The target is an L,D-TPase catalytic domain-containing protein from Alphaproteobacteria.

Target sequence: MPEQFIPQYVRVKDEFEPGQIIVQPRSHFLYWIEDKNKAIRYGVGVGKAGLEFTGVATIDVKKEWPTWRPTDEIIERSPKLYGKYKGNLDAMEGGPRNPLGARALYLFQNGRDTYFRIHGTTQPSSIGQSVSNGCIRMINSHVTHLYERAPIGTKVTVV

Starting minibinder sequence: QSLEMEIARVLMEIEILYRQVKKSGNKELLEEFEEALEELEEKIKSMSRKEQIEAMAEFLDRFLELYFENNPEPYFL

Predicted starting complex, target first:
Amino acid sequence: MPEQFIPQYVRVKDEFEPGQIIVQPRSHFLYWIEDKNKAIRYGVGVGKAGLEFTGVATIDVKKEWPTWRPTDEIIERSPKLYGKYKGNLDAMEGGPRNPLGARALYLFQNGRDTYFRIHGTTQPSSIGQSVSNGCIRMINSHVTHLYERAPIGTKVTVV
Amino acid sequence: QSLEMEIARVLMEIEILYRQVKKSGNKELLEEFEEALEELEEKIKSMSRKEQIEAMAEFLDRFLELYFENNPEPYFL
């Protein structure tokens, strides 16, 4: 993983309120604003152009080792692997094969699920890439750290 | 959040900063950091988990301030 995507403390302008997340998808960085002029910067993988969420949301749901339900599109592309999830009654258990990884933080806007998540990954090589279906991916240990810092209600701005 | 998860969190934060101190090339700060870290490790052996978290957080705050005083960086946001 390129050095810049390893977590580090960075200076930020003191206009940012502590206790929020700012995501810069084009640079592939996520910031946890620790204090008025300090943040922890993480590397992220983001969505392909045109699939990204932008705007302001809150974290209204958090899950450790989340279950994952493939979309109908994914099931149709790989029915031998994912056909058993058709009909929305089954979900993949959390674990090493689950593409959501170790943690998930669920983005809500105006009280409604946006279906965008900040989550872990099974593909750490995707950090620094714009290849996802729109969600924000983090290394499992990095999202675990962020998860411990960011309570329910945390503001997330995706610029 | 369990105390074990808070310990893991603050340890990772100290490791993040330690990496930055090592990369800075500031040998005096690195020596001070490593000496203070050894003292911290010995001191916390007799502490409760809650006291350990507090002592590690104080260590982190001290060295974050020293790091930024000795390594001014452009603002990232």
């Amino acid at each position: 993983m390129p050095e810049q995507f390893i977590p580090q403390y960075v200076r930020v302008k003191d206009e940012f309120e502590p206790g929020q997340i700012i995501v810069q998808p084009r640079s592939h960085f996520l910031y946890w604003i620790e204090d008025k002029n300090k943040a922890i910067r993480y590397g992220v993988g983001v969505g392909k152009a045109g699939l990204e969420f932008t705007g302001v949301a809150t974290i209204d749901v958090k899950k450790e080792w989340p279950t994952w339900r493939p979309t109908d599109e994914i099931i149709e592309r790989s029915p031998k692997l994912y056909g058993k999830y058709k009909g929305n009654l089954d979900a993949m258990e959390g674990g090493p094969r689950n593409p959501l990884g170790a943690r998930a933080l669920y983005l809500f806007q105006n009280g409604r699920d946006t279906y965008f998540r900040i989550h872990g990954t099974t593909q750490p090589s995707s950090i620094g890439q714009s290849v996802s279906n729109g969600c924000i991916r983090m290394i499992n240990s990095h999202v675990t750290h962020l998860y411990e810092r960011a309570p329910i209600g945390t503001k997330v701005t995706v610029v | 959040q369990s105390l074990e998860m808070e310990i893991a969190r603050v340890l990772m934060e100290i490791e993040i900063l330690y990496r930055q101190v090592k990369k800075s090339g500031n040998k005096e700060l690195l020596e001070e950091f490593e000496e203070a870290l050894e003292e911290l490790e010995e001191k916390i052996k007799s502490m409760s988990r809650k006291e350990q978290i507090e002592a590690m957080a104080e260590f982190l705050d001290r060295f974050l301030e020293l790091y930024f005083e000795n390594n001014p960086e452009p603002y990232f946001l």

All structures and binding outcomes here are computed predictions, not laboratory measurements.

Q: In the starting binder, Met12 touches target His142 and His145, Phe68 lies along the target's Tyr9 to Arg11 strand, and Tyr75 and Leu77 sit around target Val12. Would p.Met12His + p.Phe68Tyr + p.Tyr75Trp + p.Leu77Met be a gain or a loss for binding?

A: A large predicted loss. The binder has no reliable placement, so no single substitution can be blamed. The starting sequence remains the best design so far, the basis and comparison for each trial until something beats it.

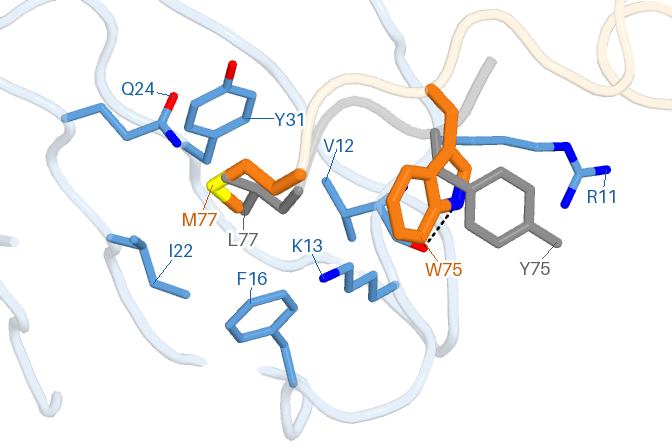
Binder p.Leu77Met and p.Tyr75Trp near target Arg11, Val12 and Phe16, with old side chains gray, new ones orange and target residues blue. These views use one predicted model apiece and draw its polar contacts as dashes; the text follows the consensus of the predictions, so the two can differ.

Q: Binder Arg9 and Glu13 both meet target His145 and Arg149, while binder Pro74 grazes target Arg11 and binder Tyr75 rests on it. Could p.Arg9His + p.Glu13Val + p.Pro74Glu + p.Tyr75Lys cost the binder some grip?

A: Yes, the predicted grip loosens greatly, and the bound arrangement becomes uncertain. Valine cannot keep Glu13's salt bridge to target Arg149, which may contribute.

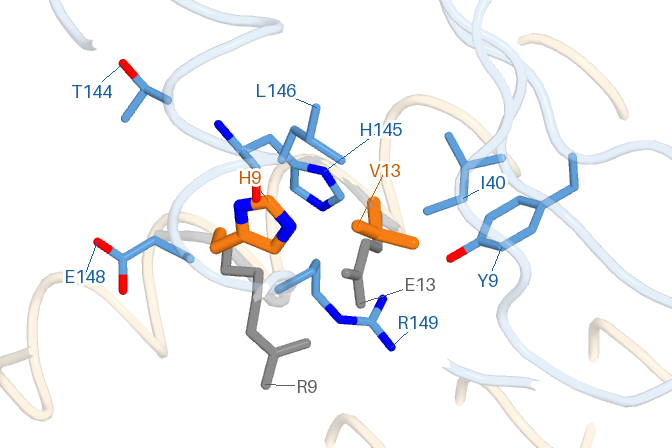
Binder p.Glu13Val and p.Arg9His, laid onto the earlier pose, near target His145, Glu148 and Arg149.

Q: Binder Gln1 has no lasting contact with the target. If we make p.Gln1Val, do we lose affinity?

A: No, predicted affinity is kept. Valine finds no partner either, and binder Met12 loses contact with target His142 at no evident cost. Neutral substitutions like this are not carried forward.

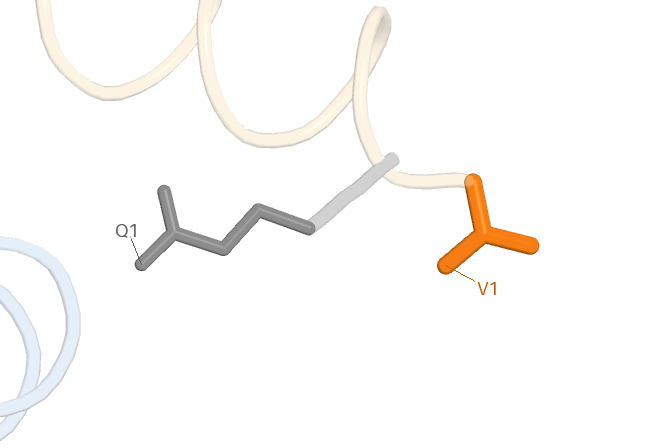
Binder p.Gln1Val, with the old binder laid onto the new pose and no target residue close enough to draw.

Q: Met5, in the binder's first helix, leans on target Glu148. Does p.Met5Ala help, hurt or stay neutral?

A: Neutral, by prediction, so Met5 stays. Alanine only brushes Glu148, while binder Leu64 gains contact with target Lys38. A long side chain seems dispensable here.

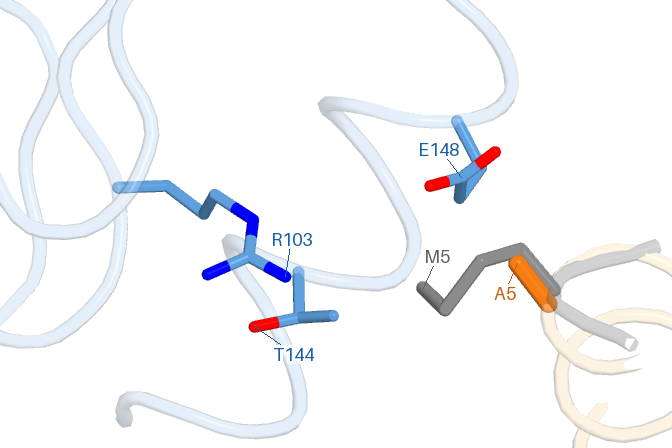
Binder p.Met5Ala near target Arg103, Thr144 and Glu148.

Q: Binder Met12, further along that helix, lies against target His142 and His145. Would p.Met12Phe be a gain or a loss?

A: A predicted gain, making this the best design so far. Phenylalanine keeps both histidine contacts and adds target Ser141, and binder Leu64 meets target Lys38. A broad, rigid ring probably covers this target helix better than flexible methionine.

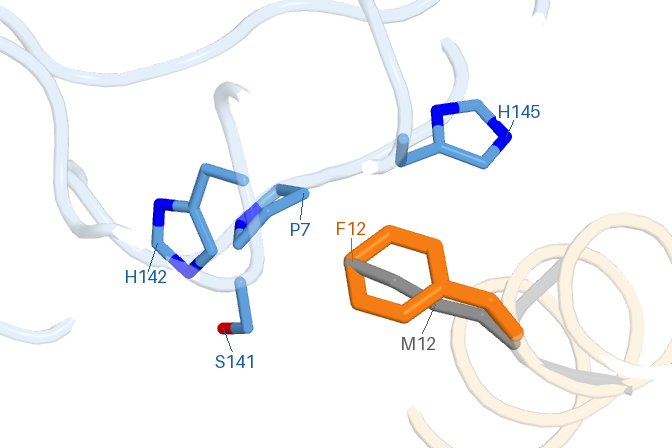
Binder p.Met12Phe near target Pro7, Ser141, His142 and His145.

Q: Binder Gln1 grazes target Glu148, Leu17 touches target Tyr9, Arg19 pairs with target Glu3, and Leu77 nestles among target Val12, Phe16, Ile22, Gln24 and Tyr31. Could p.Gln1Ala + p.Leu17Met + p.Arg19Asn + p.Leu77Asn cost some grip?

A: Yes, the modelled grip loosens. The first three new residues make no stable contact, and Asn77 only skims target Gln24 and Tyr31. Binder Phe76 shifts into the vacated patch, apparently without making up for the lost packing and salt bridge.

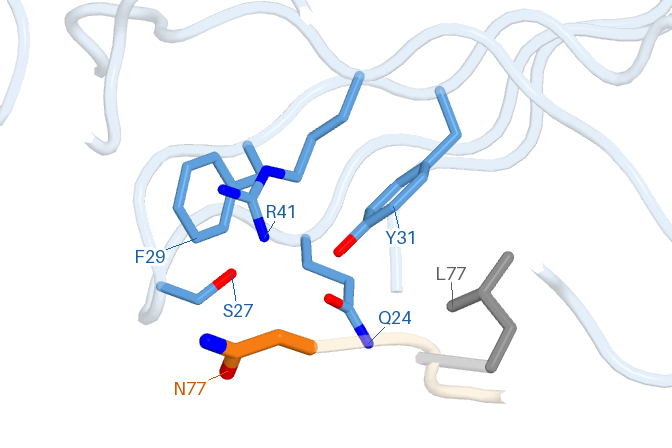
Binder p.Leu77Asn near target Gln24, Phe29 and Tyr31, with the old binder laid onto the new pose.

Q: Glu69, in the binder's third helix, just reaches target Arg11. If we make p.Glu69Arg, do we lose affinity?

A: No, computed affinity holds, though the substitution is not adopted. Arginine has no regular partner, and binder Leu60 leaves target Tyr9. Position 69 is probably too peripheral for its charge to matter much.

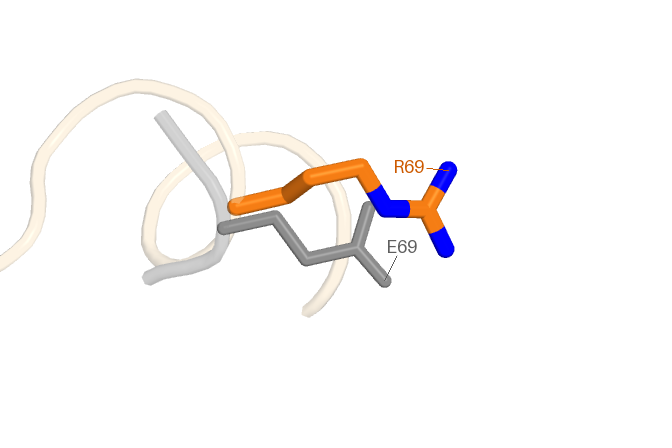
Binder p.Glu69Arg, with no target residue near enough to show.

Q: Binder Leu60, also in the third helix, rests on target Tyr9. How does p.Leu60Ile rate: helpful, harmful or neutral?

A: Neutral in the prediction, and Leu60 stays. Isoleucine hardly reaches Tyr9, suggesting that this particular contact contributes little.

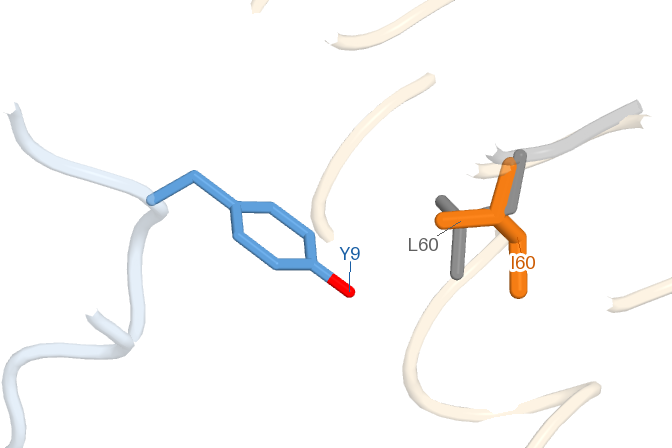
Binder p.Leu60Ile beside target Tyr9.

Q: Binder Gln20 hydrogen-bonds to the backbone of target Tyr9, Lys23 pairs with target Glu3, Tyr75 covers target Arg11 to Lys13, and Leu77 occupies the patch around target Phe16. Would p.Gln20Ile + p.Lys23Thr + p.Tyr75Trp + p.Leu77Val be a gain or a loss?

A: A predicted loss. The hydrogen bond and salt bridge disappear, and Val77 falls short of target Gln24. Trp75 adds target Asn37, and binder Phe76 gains a backbone bond to target Lys13. The lost polar links may outweigh these additions, but the effects cannot be separated.

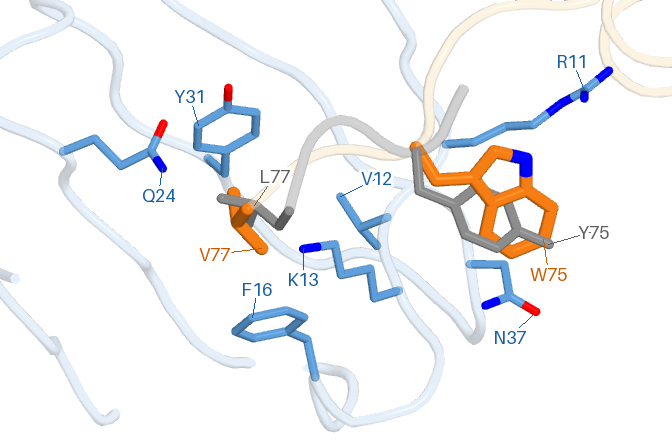
Binder p.Leu77Val and p.Tyr75Trp near target Val12, Lys13, Phe16 and Asn37.

Q: Binder Arg9 lies against the target's His145 helix, Ile16 covers target Pro7 to Tyr9, Arg19 meets target Glu3 and Ile6, and Leu77 sits by target Phe16. Could p.Arg9Tyr + p.Ile16Leu + p.Arg19Asp + p.Leu77Tyr weaken the grip?

A: Yes, the predicted grip weakens sharply. No dependable complex emerges, so contacts cannot explain why. Aspartate might repel target Glu3, and tyrosine might be too bulky for Leu77's place.

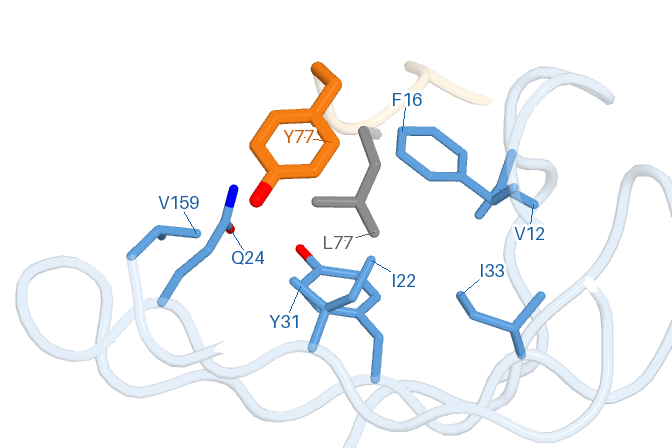
Binder p.Leu77Tyr near target Val12, Phe16, Ile22 and Tyr31.

Q: Glu13, in the binder's first helix, hydrogen-bonds to target His145 and forms a salt bridge with target Arg149. If we make p.Glu13Arg, do we lose affinity?

A: Yes, predicted affinity falls steeply. Arginine finds target Tyr9 and a salt bridge with target Glu34, but abandons His145 and brings positive charge near Arg149. Binder Arg9 also loses both His145 and Arg149. The new pairing seems a poor replacement for the old one.

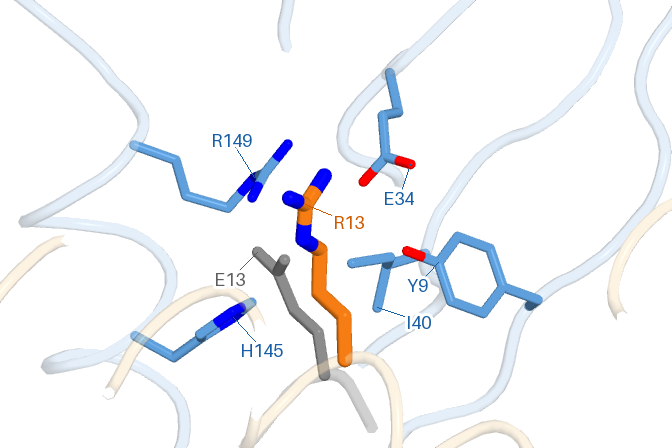
Binder p.Glu13Arg near target Tyr9, Glu34, His145 and Arg149.

Q: Phe68, in the binder's third helix, contacts target Tyr9, Val10, Arg11 and Lys38, with a backbone hydrogen bond to Arg11. Does p.Phe68Tyr help, hurt or stay neutral?

A: It hurts predicted binding. Tyrosine hydrogen-bonds to the backbone of target Val10, but the Tyr9 packing and the bond to Arg11 are gone. Accommodating the hydroxyl may pull the ring from a better position.

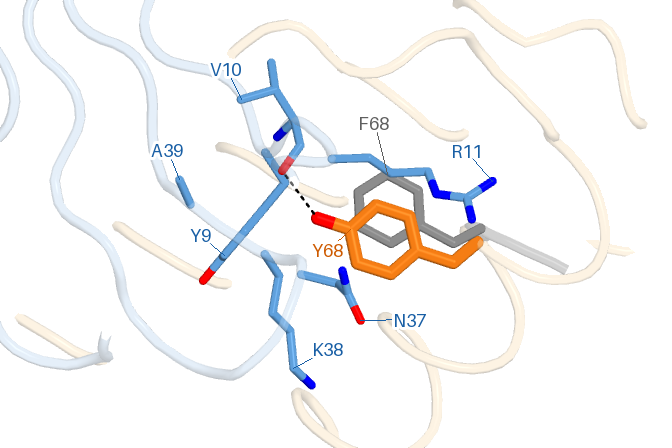
Binder p.Phe68Tyr near target Tyr9, Val10, Arg11 and Lys38.

Q: Phe76, in the binder's tail, touches target Val10 and Tyr31 and bonds backbone to backbone with target Arg11. Would p.Phe76Ser be a gain or a loss?

A: A predicted gain, and Ser76 joins Phe12 in the best design so far. Serine keeps the same contacts, so they do not explain the improvement. The backbone bond needs no ring, and a small polar residue may simply fit more easily.

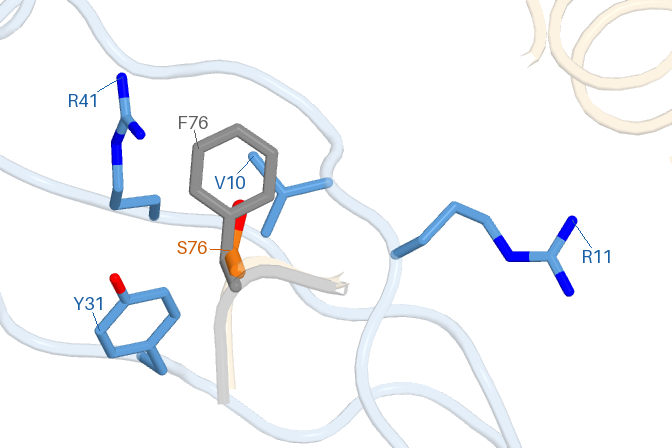
Binder p.Phe76Ser near target Val10, Arg11, Tyr31 and Arg41.

Q: Binder Gln1 skims target Lys62 and Glu148, Met5 rests on that glutamate, Glu13 holds target His145 and Arg149, and Phe68 covers target Tyr9 to Arg11. Could p.Gln1Leu + p.Met5Gln + p.Glu13Phe + p.Phe68Met cost some grip?

A: Yes, the expected grip is far looser, and the binder's position is unresolved. Losing its Glu13 carboxylate is a plausible cause, although this trial does not isolate it.

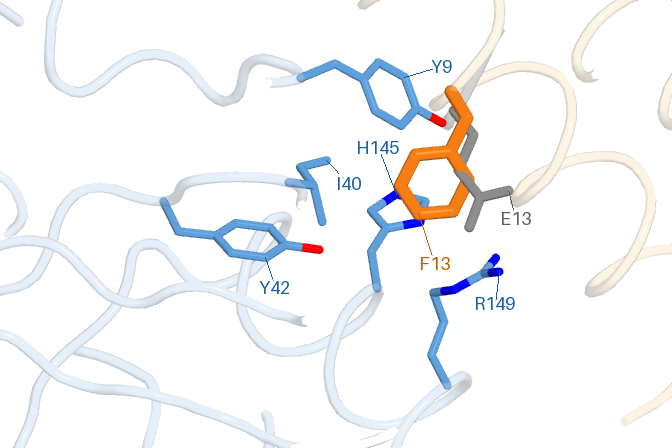
Binder p.Glu13Phe near target Tyr9, Ile40, His145 and Arg149.

Q: Binder Arg19 and Lys23 form salt bridges with target Glu3, Glu73 grazes target Val10 and Arg11, and Ser76 touches target Val10 and Tyr31. If we make p.Arg19Ser + p.Lys23Leu + p.Glu73Asp + p.Ser76Gly, do we lose affinity?

A: Yes, computed affinity falls. Both salt bridges vanish, although Leu23 still touches target Glu3. Asp73 lacks a steady partner, and Gly76 loses the backbone bond to target Arg11. Lost charge pairing and a floppier tail could both contribute.

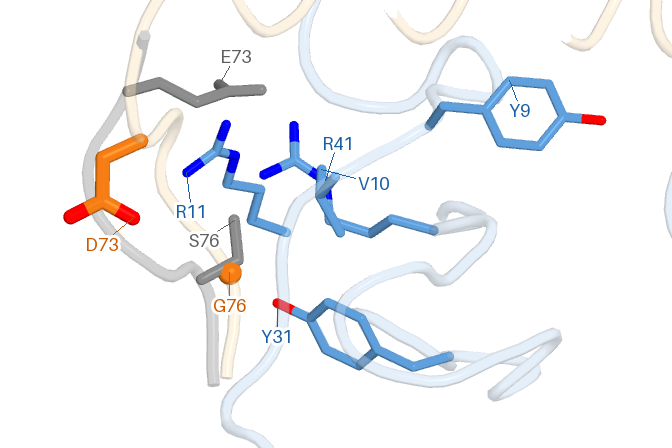
Binder p.Ser76Gly and p.Glu73Asp near target Val10, Arg11 and Tyr31.

Q: The binder's terminal Leu77 sits among target Val12, Phe16, Ile22, Gln24 and Tyr31, its backbone bonded to that of target Lys13. Is p.Leu77Ser helpful, harmful or neutral?

A: Harmful to predicted binding. The packing and the Lys13 bond give way to just a backbone hydrogen bond with target Gln24. Serine is probably too small and polar for this largely hydrophobic patch.

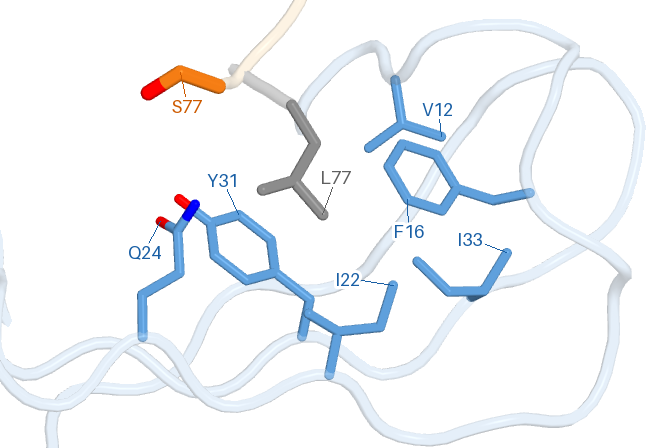
Binder p.Leu77Ser near target Phe16, Ile22, Gln24 and Tyr31.

Q: Binder Glu13 makes polar links to target His145 and Arg149. Would the uncharged substitution p.Glu13Met be a gain or a loss?

A: A large predicted loss. Methionine lies against target Tyr9, Ile40 and His145 but makes neither link, and binder Phe12 slips off target Ser141 and His142. Removing the carboxylate appears costly even without charge repulsion.

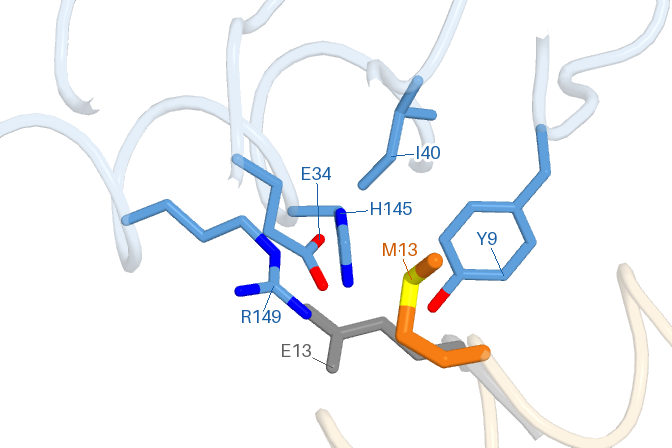
Binder p.Glu13Met near target Tyr9, Ile40, His145 and Arg149.

Q: Could p.Glu13Tyr, replacing that same partner of target His145 and Arg149 with a hydroxyl-bearing ring, cost the binder some grip?

A: Yes, the modelled grip loosens greatly. Tyrosine touches target Tyr9, Ile40 and His145 and even hydrogen-bonds to Arg149, but the salt bridge and His145 hydrogen bond are lost. Together with arginine and methionine, this suggests that extra packing cannot replace negative charge here.

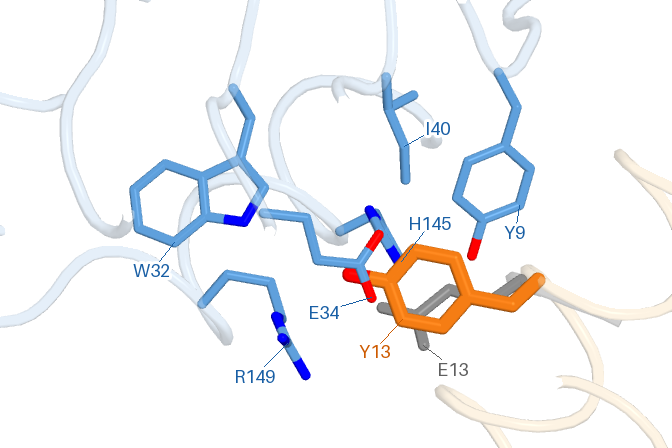
Binder p.Glu13Tyr near target Tyr9, Ile40, His145 and Arg149.

Q: Binder Gln1 brushes target Lys62 and Glu148, binder Glu6 and Leu11 have no lasting target contact, and binder Leu64 touches target Tyr9 and Lys38. If we make p.Gln1Ser + p.Glu6Gln + p.Leu11Lys + p.Leu64Val, do we lose affinity?

A: No, we gain predicted affinity, and all four are kept. Ser1 hydrogen-bonds to target Glu148, Val64 retains leucine's partners, and Gln6 and Lys11 stay off the interface. Binder Asp61 gains a salt bridge with target Lys38, despite nearing the like-charged target Glu34, and binder Ser76 adds a backbone hydrogen bond with target Tyr31. These new polar links may explain the gain, but no single substitution can be credited.

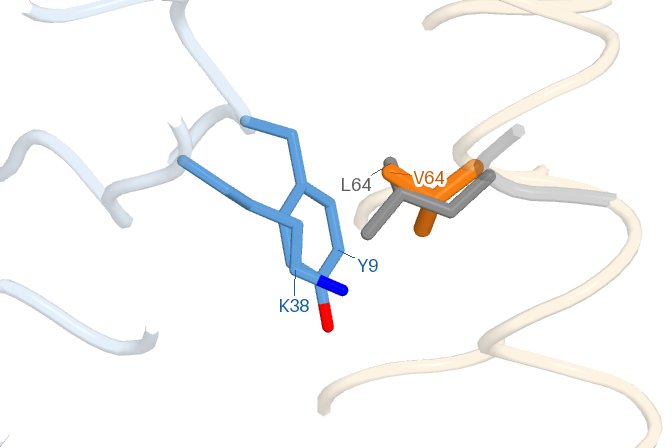
Binder p.Leu64Val near target Tyr9 and Lys38.

The best design overall carries p.Gln1Ser + p.Glu6Gln + p.Leu11Lys + p.Met12Phe + p.Leu64Val + p.Phe76Ser. Its interface is modelled with confidence, and it is predicted to bind far better than the starting design.

Final sequence: SSLEMQIARVKFEIEILYRQVKKSGNKELLEEFEEALEELEEKIKSMSRKEQIEAMAEFLDRFVELYFENNPEPYSL

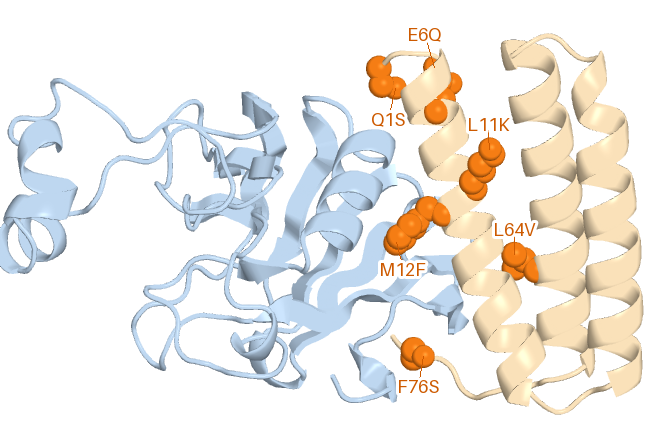
The whole final complex, with the target pale blue, the binder pale orange and side chains that differ from the start as orange spheres.

The predictions favor a binder whose first helix presents glutamate at position 13 to target His145 and Arg149, with phenylalanine beside it at 12. They also support keeping binder Ile16 and Gln20 against target Gln8 and Tyr9, and positive side chains at 19 and 23 facing target Glu3, although these positions were changed only in groups. In the third helix, phenylalanine at 68 suits the target's Tyr9 to Arg11 strand. The tail does best with serine at 76, leucine at 77 in the hydrophobic patch around target Phe16, and backbone bonds to target Arg11 and Lys13.

Binder positions 1, 5, 60 and 69 tolerate the single substitutions tried. The predictions argue against removing the carboxylate at 13, adding a hydroxyl to the ring at 68, or placing a small polar residue at 77, even when the replacement makes a new hydrogen bond.